# A nanobody against a desulfoferrodoxin domain, one mutation at a time

The starting design is a nanobody modelled with its CDR1 and CDR3 loops against a mostly loop-built patch of the target, a desulfoferrodoxin ferrous iron-binding domain-containing protein from Alexandrium catenella. All structures and binding effects here are computed, and none is measured.

Target sequence: MGELGSSEPPFAEWEAKGVFEASDEGKWAGKSAKHVPVITSSGGGKVSVNVPHVMEPDHYITSIWIKDEAGKVLDHKMLKPEDGAASADFTVAVGATITAFEQCNQHDVWKSGVFSVE

Starting design: EVQLQASGGGLVQAGGSLRLSCAASGRTLSYYNTAWFRQAPGKEREFVTAISDNGDSTSYTDSVKGRFTISRDNAKNTVYLEMNSLKPEDTAVYYCATSDFSGTVDIYSESTWDYWGQGTQVTVSS

Backbone model:
């Protein structure tokens, strides 16, 4: 049970169970292509994070979050299957370096490579 | 709710044919790789065949090559197994299963396949 007044979802708890990536799929052999978040920049600090994954009631991406180089969560989006796409838009400082994360309800947490925001 | 419904089993004489169907609800089969496994009485469940999510790649265990054909119909959200020249040793409960892997994985291992339907009985009499 978390403390009253906590404003952050339990990303650290989810990450403690394992964070996977393109170069280290761990127990999820073959699953990186559909789970690793993809970051694109449209300038002015605007970024879009997309996970190329289905959004089905039993199998979906529950959340997307971004971290700075120090590991601080900068922003996040909680998702539902009804959203239809595993996507989130964020605004961060131009020149920031970020990493995107997502949780699949069935396949743990996956992270992108490091991304420089334009 | 997600369901994979395997159907089309039955009793058939050796040399006969059957078509099994794996119809999905709550899950879009064109996103997933789909396999058929079978389990004969007293034996371990074994790989029979698989079709890739986009339909471009198929694989068959040696004992069914040339006799069985896997296919998919995305409009009906269904994967089929056409079984010809059936033999008594094909007698088993047949299961369909799905997984969203890409690339090279051990498709013969049950642990590669994330979600399993109920089986359908195929009995081939001599």
């Amino acid at each position: 049970m978390g403390e009253l007044g906590s404003s952050e979802p339990p990303f650290a708890e989810w990450e403690a169970k394992g964070v996977f990536e393109a170069s280290d799929e761990g127990k999820w052999a073959g699953k990186s292509a559909k789970h690793v978040p993809v970051i694109t920049s449209s300038g002015g600090g605007k970024v879009s994070v997309n996970v190329p994954h289905v959004m089905e009631p039993d199998h979906y991406i529950t959340s997307i979050w971004i971290k700075d180089e120090a590991g601080k969560v900068l922003d996040h989006k909680m998702l539902k299957p009804e959203d239809g796409a595993a996507s989130a838009d964020f605004t961060v400082a131009v020149g920031a370096t970020i990493t995107a994360f997502e949780q699949c309800n069935q396949h743990d947490v996956w992270k992108s490579g490091v991304f420089s925001v334009e | 709710e997600v369901q994979l419904q395997a159907s089309g089993g039955g009793l058939v004489q050796a040399g006969g044919s059957l078509r099994l169907s794996c119809a999905a609800s709550g899950r879009t089969l064109s996103y997933y790789n789909t396999a058929w496994f079978r389990q004969a009485p007293g034996k371990e469940r074994e790989f029979v065949t698989a079709i890739s999510d986009n339909g471009d790649s198929t694989s068959y265990t040696d004992s069914v090559k040339g006799r069985f054909t896997i296919s998919r119909d995305n409009a009906k959200n269904t994967v089929y197994l056409e079984m010809n020249s059936l033999k008594p040793e094909d007698t088993a409960v047949y299961y369909c299963a799905t997984s969203d892997f890409s690339g090279t994985v051990d498709i013969y291992s049950e642990s590669t396949w994330d979600y399993w339907g109920q089986g359908t009985q195929v009995t081939v009499s001599s």

Numbering runs sequentially along each chain, without an antibody scheme. In CDR1, R27 forms salt bridges with target E56 and D58, while Y31 and Y32 rest against the surface. CDR2's D53 pairs with target K34, and CDR3's D100 and D114 pair with target K31. Each mutant is made from the best design so far and compared with it.

## The CDR1 tyrosines and CDR3

How is Y to F at position 31 expected to affect binding?

Prediction: Likely much weaker. Y31 lies against target K34, H53 and V54, with a backbone hydrogen bond to K34. The mutant has no reliable pose, and these contacts don't explain why removing a hydroxyl costs so much here.

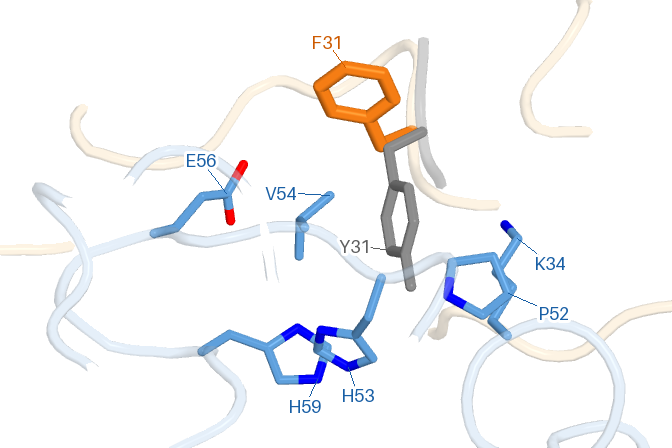
Y to F at position 31, with the old side chain gray, the new one orange, and target residues, including K34, H53 and V54, blue. In every panel, a dashed line is a polar contact in that particular model; some don't hold up in repeat predictions, and the text doesn't count them.

Does S to L at position 99 favor binding or disfavor it?

Prediction: It strongly disfavors it. S99 in CDR3 hydrogen-bonds to target K31. Leucine is bulkier and has no hydroxyl, which may be why the model finds no convincing complex.

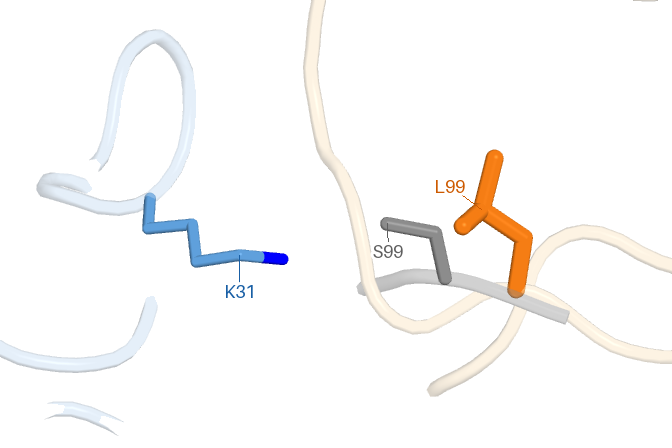
S to L at position 99, beside target K31.

True or false: Y to P at position 32 loosens binding?

Prediction: True, by a wide margin, with no dependable pose. Y32 both touches and hydrogen-bonds to target E56 and H59. Proline offers neither the aromatic ring nor the hydroxyl, and may also distort CDR1.

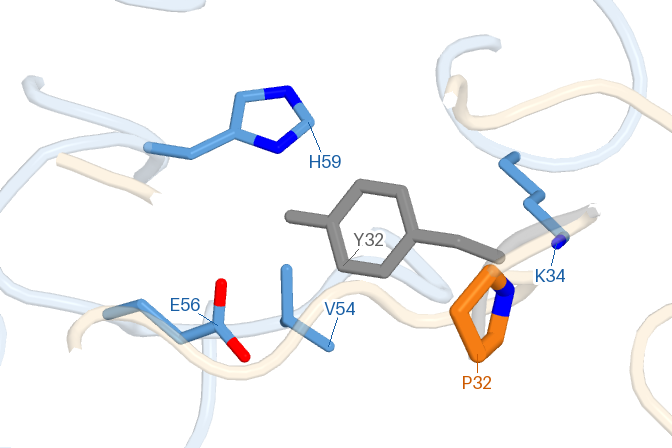
Y to P at position 32, laid onto the earlier design's pose, near target E56 and H59.

What should we expect from T to S at position 104?

Prediction: Likely comparable binding. Neither residue keeps a lasting contact with the target, so this CDR3 methyl group seems dispensable. T104 stays.

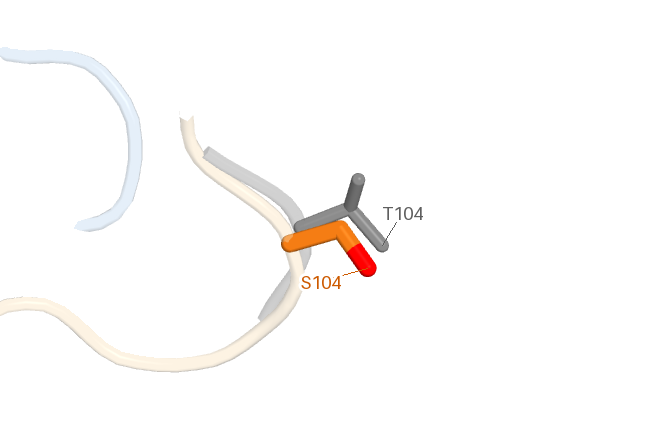
T to S at position 104, with no target residue close enough to draw.

## The start of CDR1

Does G to A at position 26 help or hinder binding?

Prediction: It helps, and A26 is carried forward. Glycine only grazes target E56 and D58, and alanine only grazes E56 and P57. Elsewhere, binder Y115 comes to rest on target H59. Alanine is less flexible, so it may work by steadying the loop.

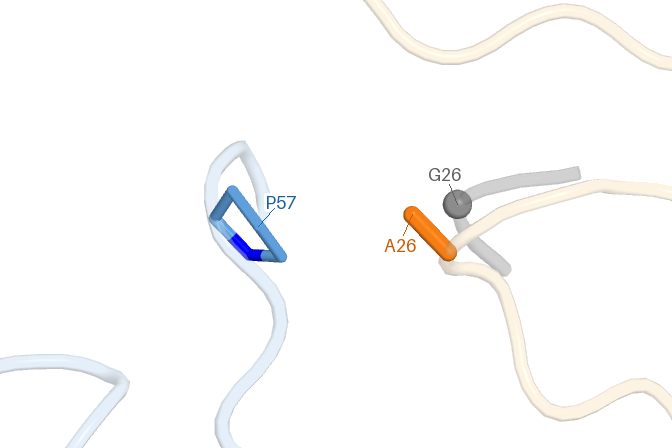
G to A at position 26, beside target P57.

True or false: R to N at position 27 weakens binding?

Prediction: True, so R27 stays. Asparagine hydrogen-bonds to target E56 and D58 but gives up arginine's salt bridges. Binder V2 and T28 gain hydrogen bonds, while Y32 loses hold of E56 and Y115 leaves H59. This acidic patch seems to prefer a long, positive partner.

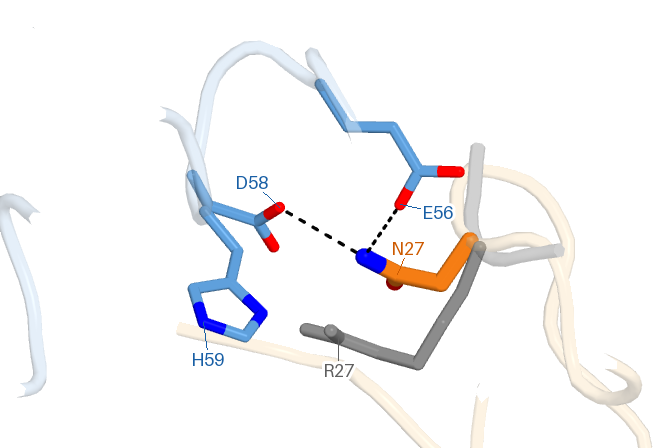
R to N at position 27, with target E56, D58 and H59.

## Around target K31, K34 and H59

What is the expected effect of D to E at position 114?

Prediction: Likely improved binding, and E114 joins the best design so far. This CDR3 residue keeps its salt bridge to target K31 and now also touches and hydrogen-bonds to target H107. The extra methylene probably lets one carboxylate reach both partners.

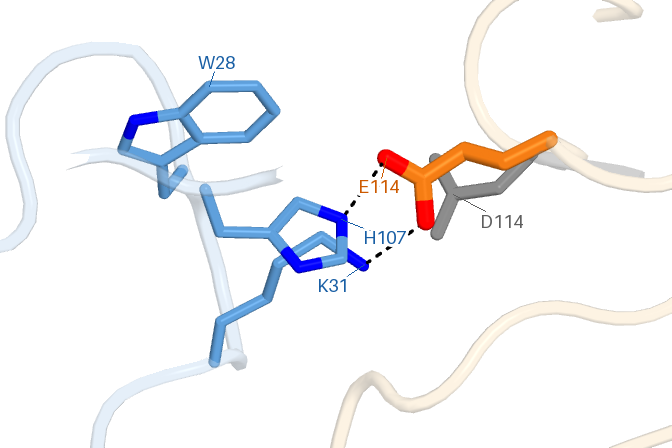
D to E at position 114, with target W28, K31 and H107.

Is Y to R at position 32 favorable or unfavorable?

Prediction: Very unfavorable, with no credible pose. Arginine might pair with target E56, but it lacks the ring that tyrosine sets against E56 and H59. Taken with the proline result, this suggests that the ring's shape matters.

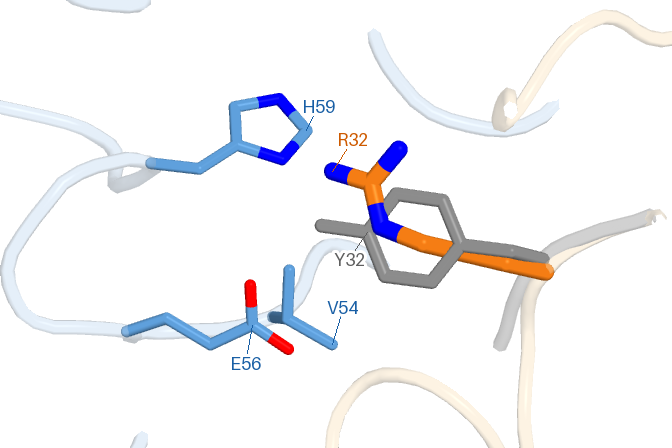
Y to R at position 32, laid onto the earlier design's pose, near target V54, E56 and H59.

True or false: the mutant with S to D at position 102 binds less tightly?

Prediction: False; binding is roughly equal, and S102 stays. Both residues make a backbone-to-backbone hydrogen bond with target G30. Aspartate adds contact with A33 and a salt bridge to K34 on the target's helix, but the cost of stripping water from its charge may cancel the benefit.

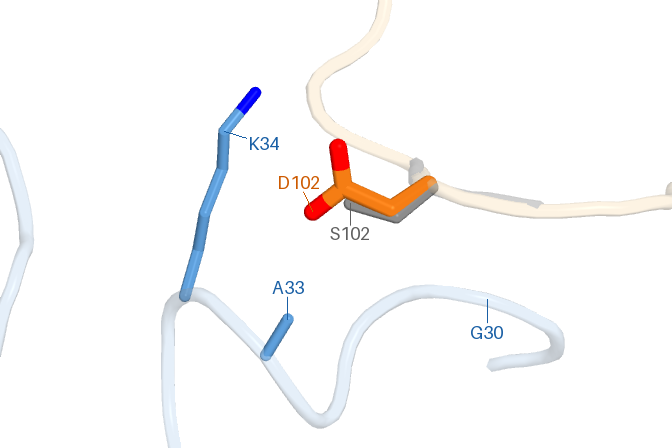
S to D at position 102, with target G30, A33 and K34.

How should Y to R at position 31 change binding?

Prediction: Likely severely impaired, with no trustworthy pose. Arginine replaces the ring lying against target K34, H53 and V54 with a flexible, charged chain, plausibly a poor neighbor for a lysine and a valine.

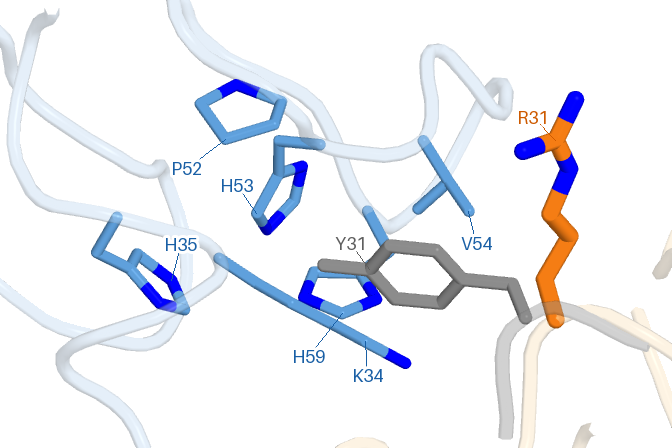
Y to R at position 31, among target residues including K34, H53 and V54.

Does S to K at position 102 work for binding or against it?

Prediction: Heavily against it; the mutant finds no convincing placement. Serine's bond to target G30 uses only backbone, which lysine could also supply. Since aspartate is tolerated, repulsion from target K34 is a likely culprit.

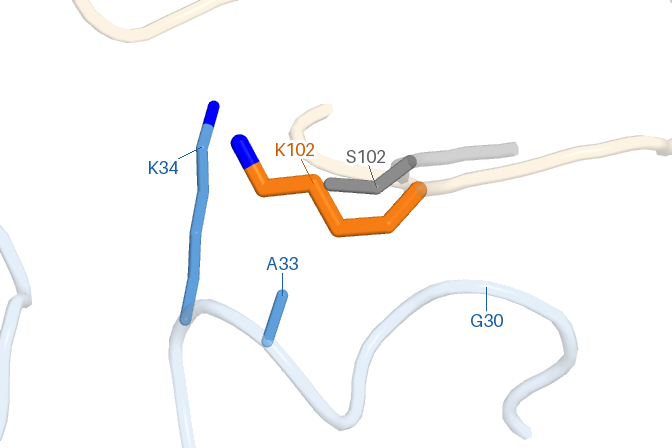
S to K at position 102, laid onto the earlier design's pose, near target G30, A33 and K34.

## The later part of CDR1

True or false: N to E at position 33 makes binding weaker?

Prediction: False; it binds more tightly, and E33 is kept. Neither side chain holds a consistent target contact, so the effect looks indirect. Binder D100 now touches and hydrogen-bonds to target H59, while Y115 loses its contact there. Perhaps the neighboring CDR3 settles differently.

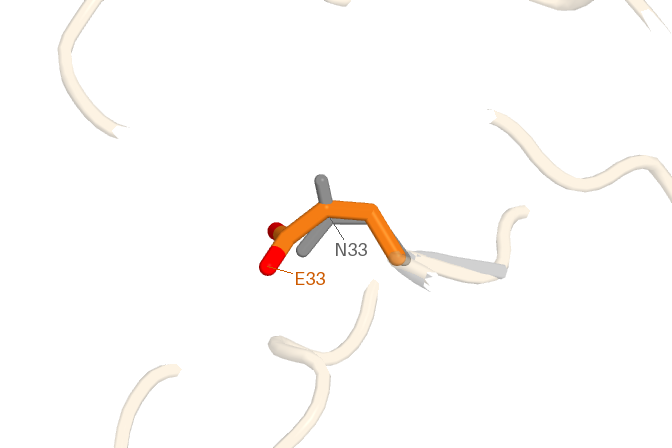
N to E at position 33, with no target residue near enough to draw.

With A26, E33 and E114 in place, what is expected of Y to F at position 31?

Prediction: Likely improved binding, and F31 is carried forward. Phenylalanine preserves tyrosine's contacts with target K34, H53 and V54, including the backbone hydrogen bond. Elsewhere, binder D100 gains a hydrogen bond to target H107, F101 gains a backbone bond to K34, and Y115 returns to H59.

The same mutation is predicted to be very costly in the starting design. The intervening mutations may have made the pose more forgiving, but nothing isolates which one matters.

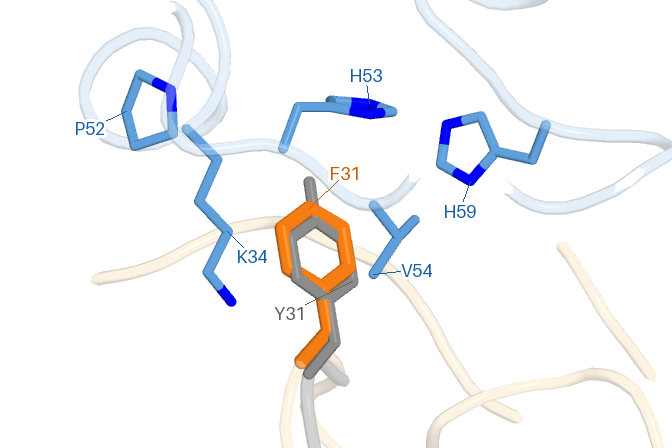
Y to F at position 31, with target K34, P52, H53, V54 and H59.

## The start of CDR3

Does D to N at position 100 favor or disfavor binding?

Prediction: It sharply disfavors it, leaving no reliable pose. D100 forms a salt bridge with target K31, hydrogen-bonds to H59 and H107, and sits against H59. Asparagine is similar in size but neutral, so the charge appears to hold this network together.

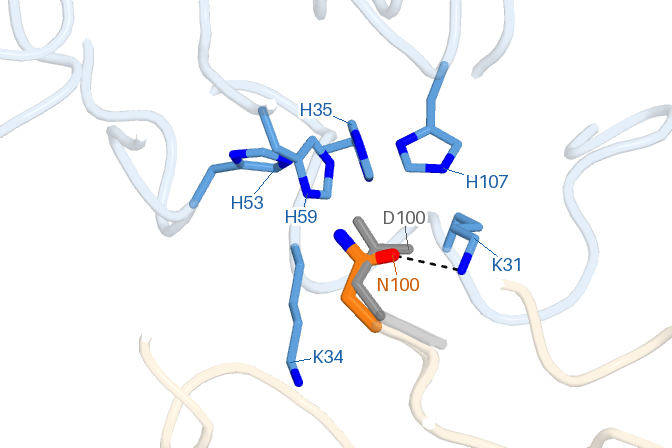
D to N at position 100, among target residues including K31, H59 and H107.

True or false: S to T at position 99 reduces affinity?

Prediction: True, so S99 stays. Threonine keeps the hydrogen bond to target K31, but neighboring binder D100 loses its bond to target H107. Together with the leucine result, this suggests there is little room for added bulk.

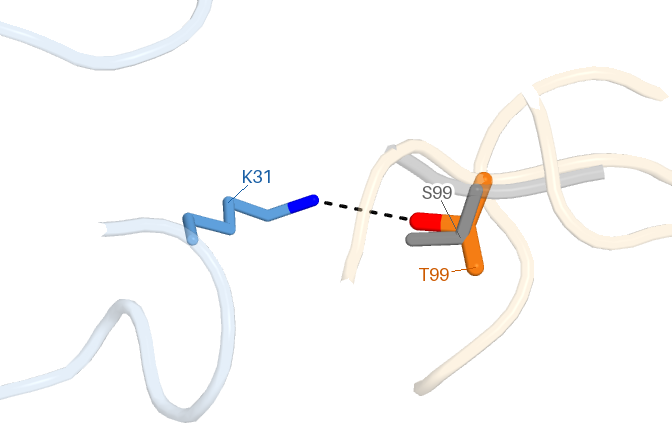
S to T at position 99, next to target K31.

## What this target wants

The best design overall combines G to A at position 26, Y to F at 31, N to E at 33 and D to E at 114. It is predicted to bind far better than the start, with a confidently modelled interface.

Final design: EVQLQASGGGLVQAGGSLRLSCAASARTLSFYETAWFRQAPGKEREFVTAISDNGDSTSYTDSVKGRFTISRDNAKNTVYLEMNSLKPEDTAVYYCATSDFSGTVDIYSESTWEYWGQGTQVTVSS

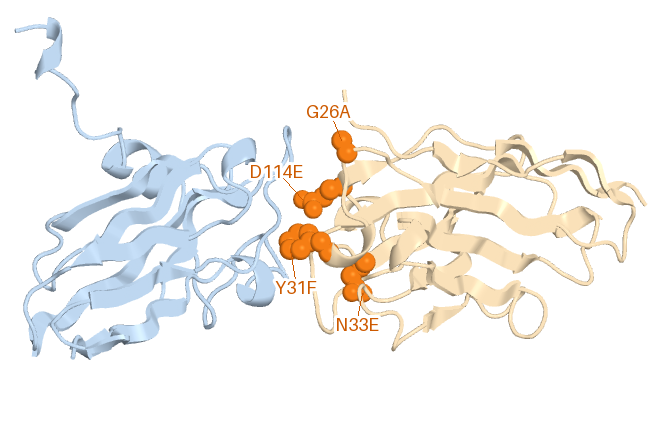
The whole final complex, with the target pale blue, the binder pale orange and the side chains that differ from the start as orange spheres.

The predictions favor matching charge to each patch: binder D100 and E114 against target K31 and H107, and binder R27 against target E56 and D58. They favor aromatic rings at binder positions 31 and 32, with tyrosine at 32 for target E56 and H59, and phenylalanine at 31 only in the later background. A small serine suits position 99, while A26 and E33 seem to help indirectly.

They disfavor neutralizing binder positions 27 or 100, enlarging 99, placing arginine at 31 or 32, proline at 32, or lysine at 102 near target K34.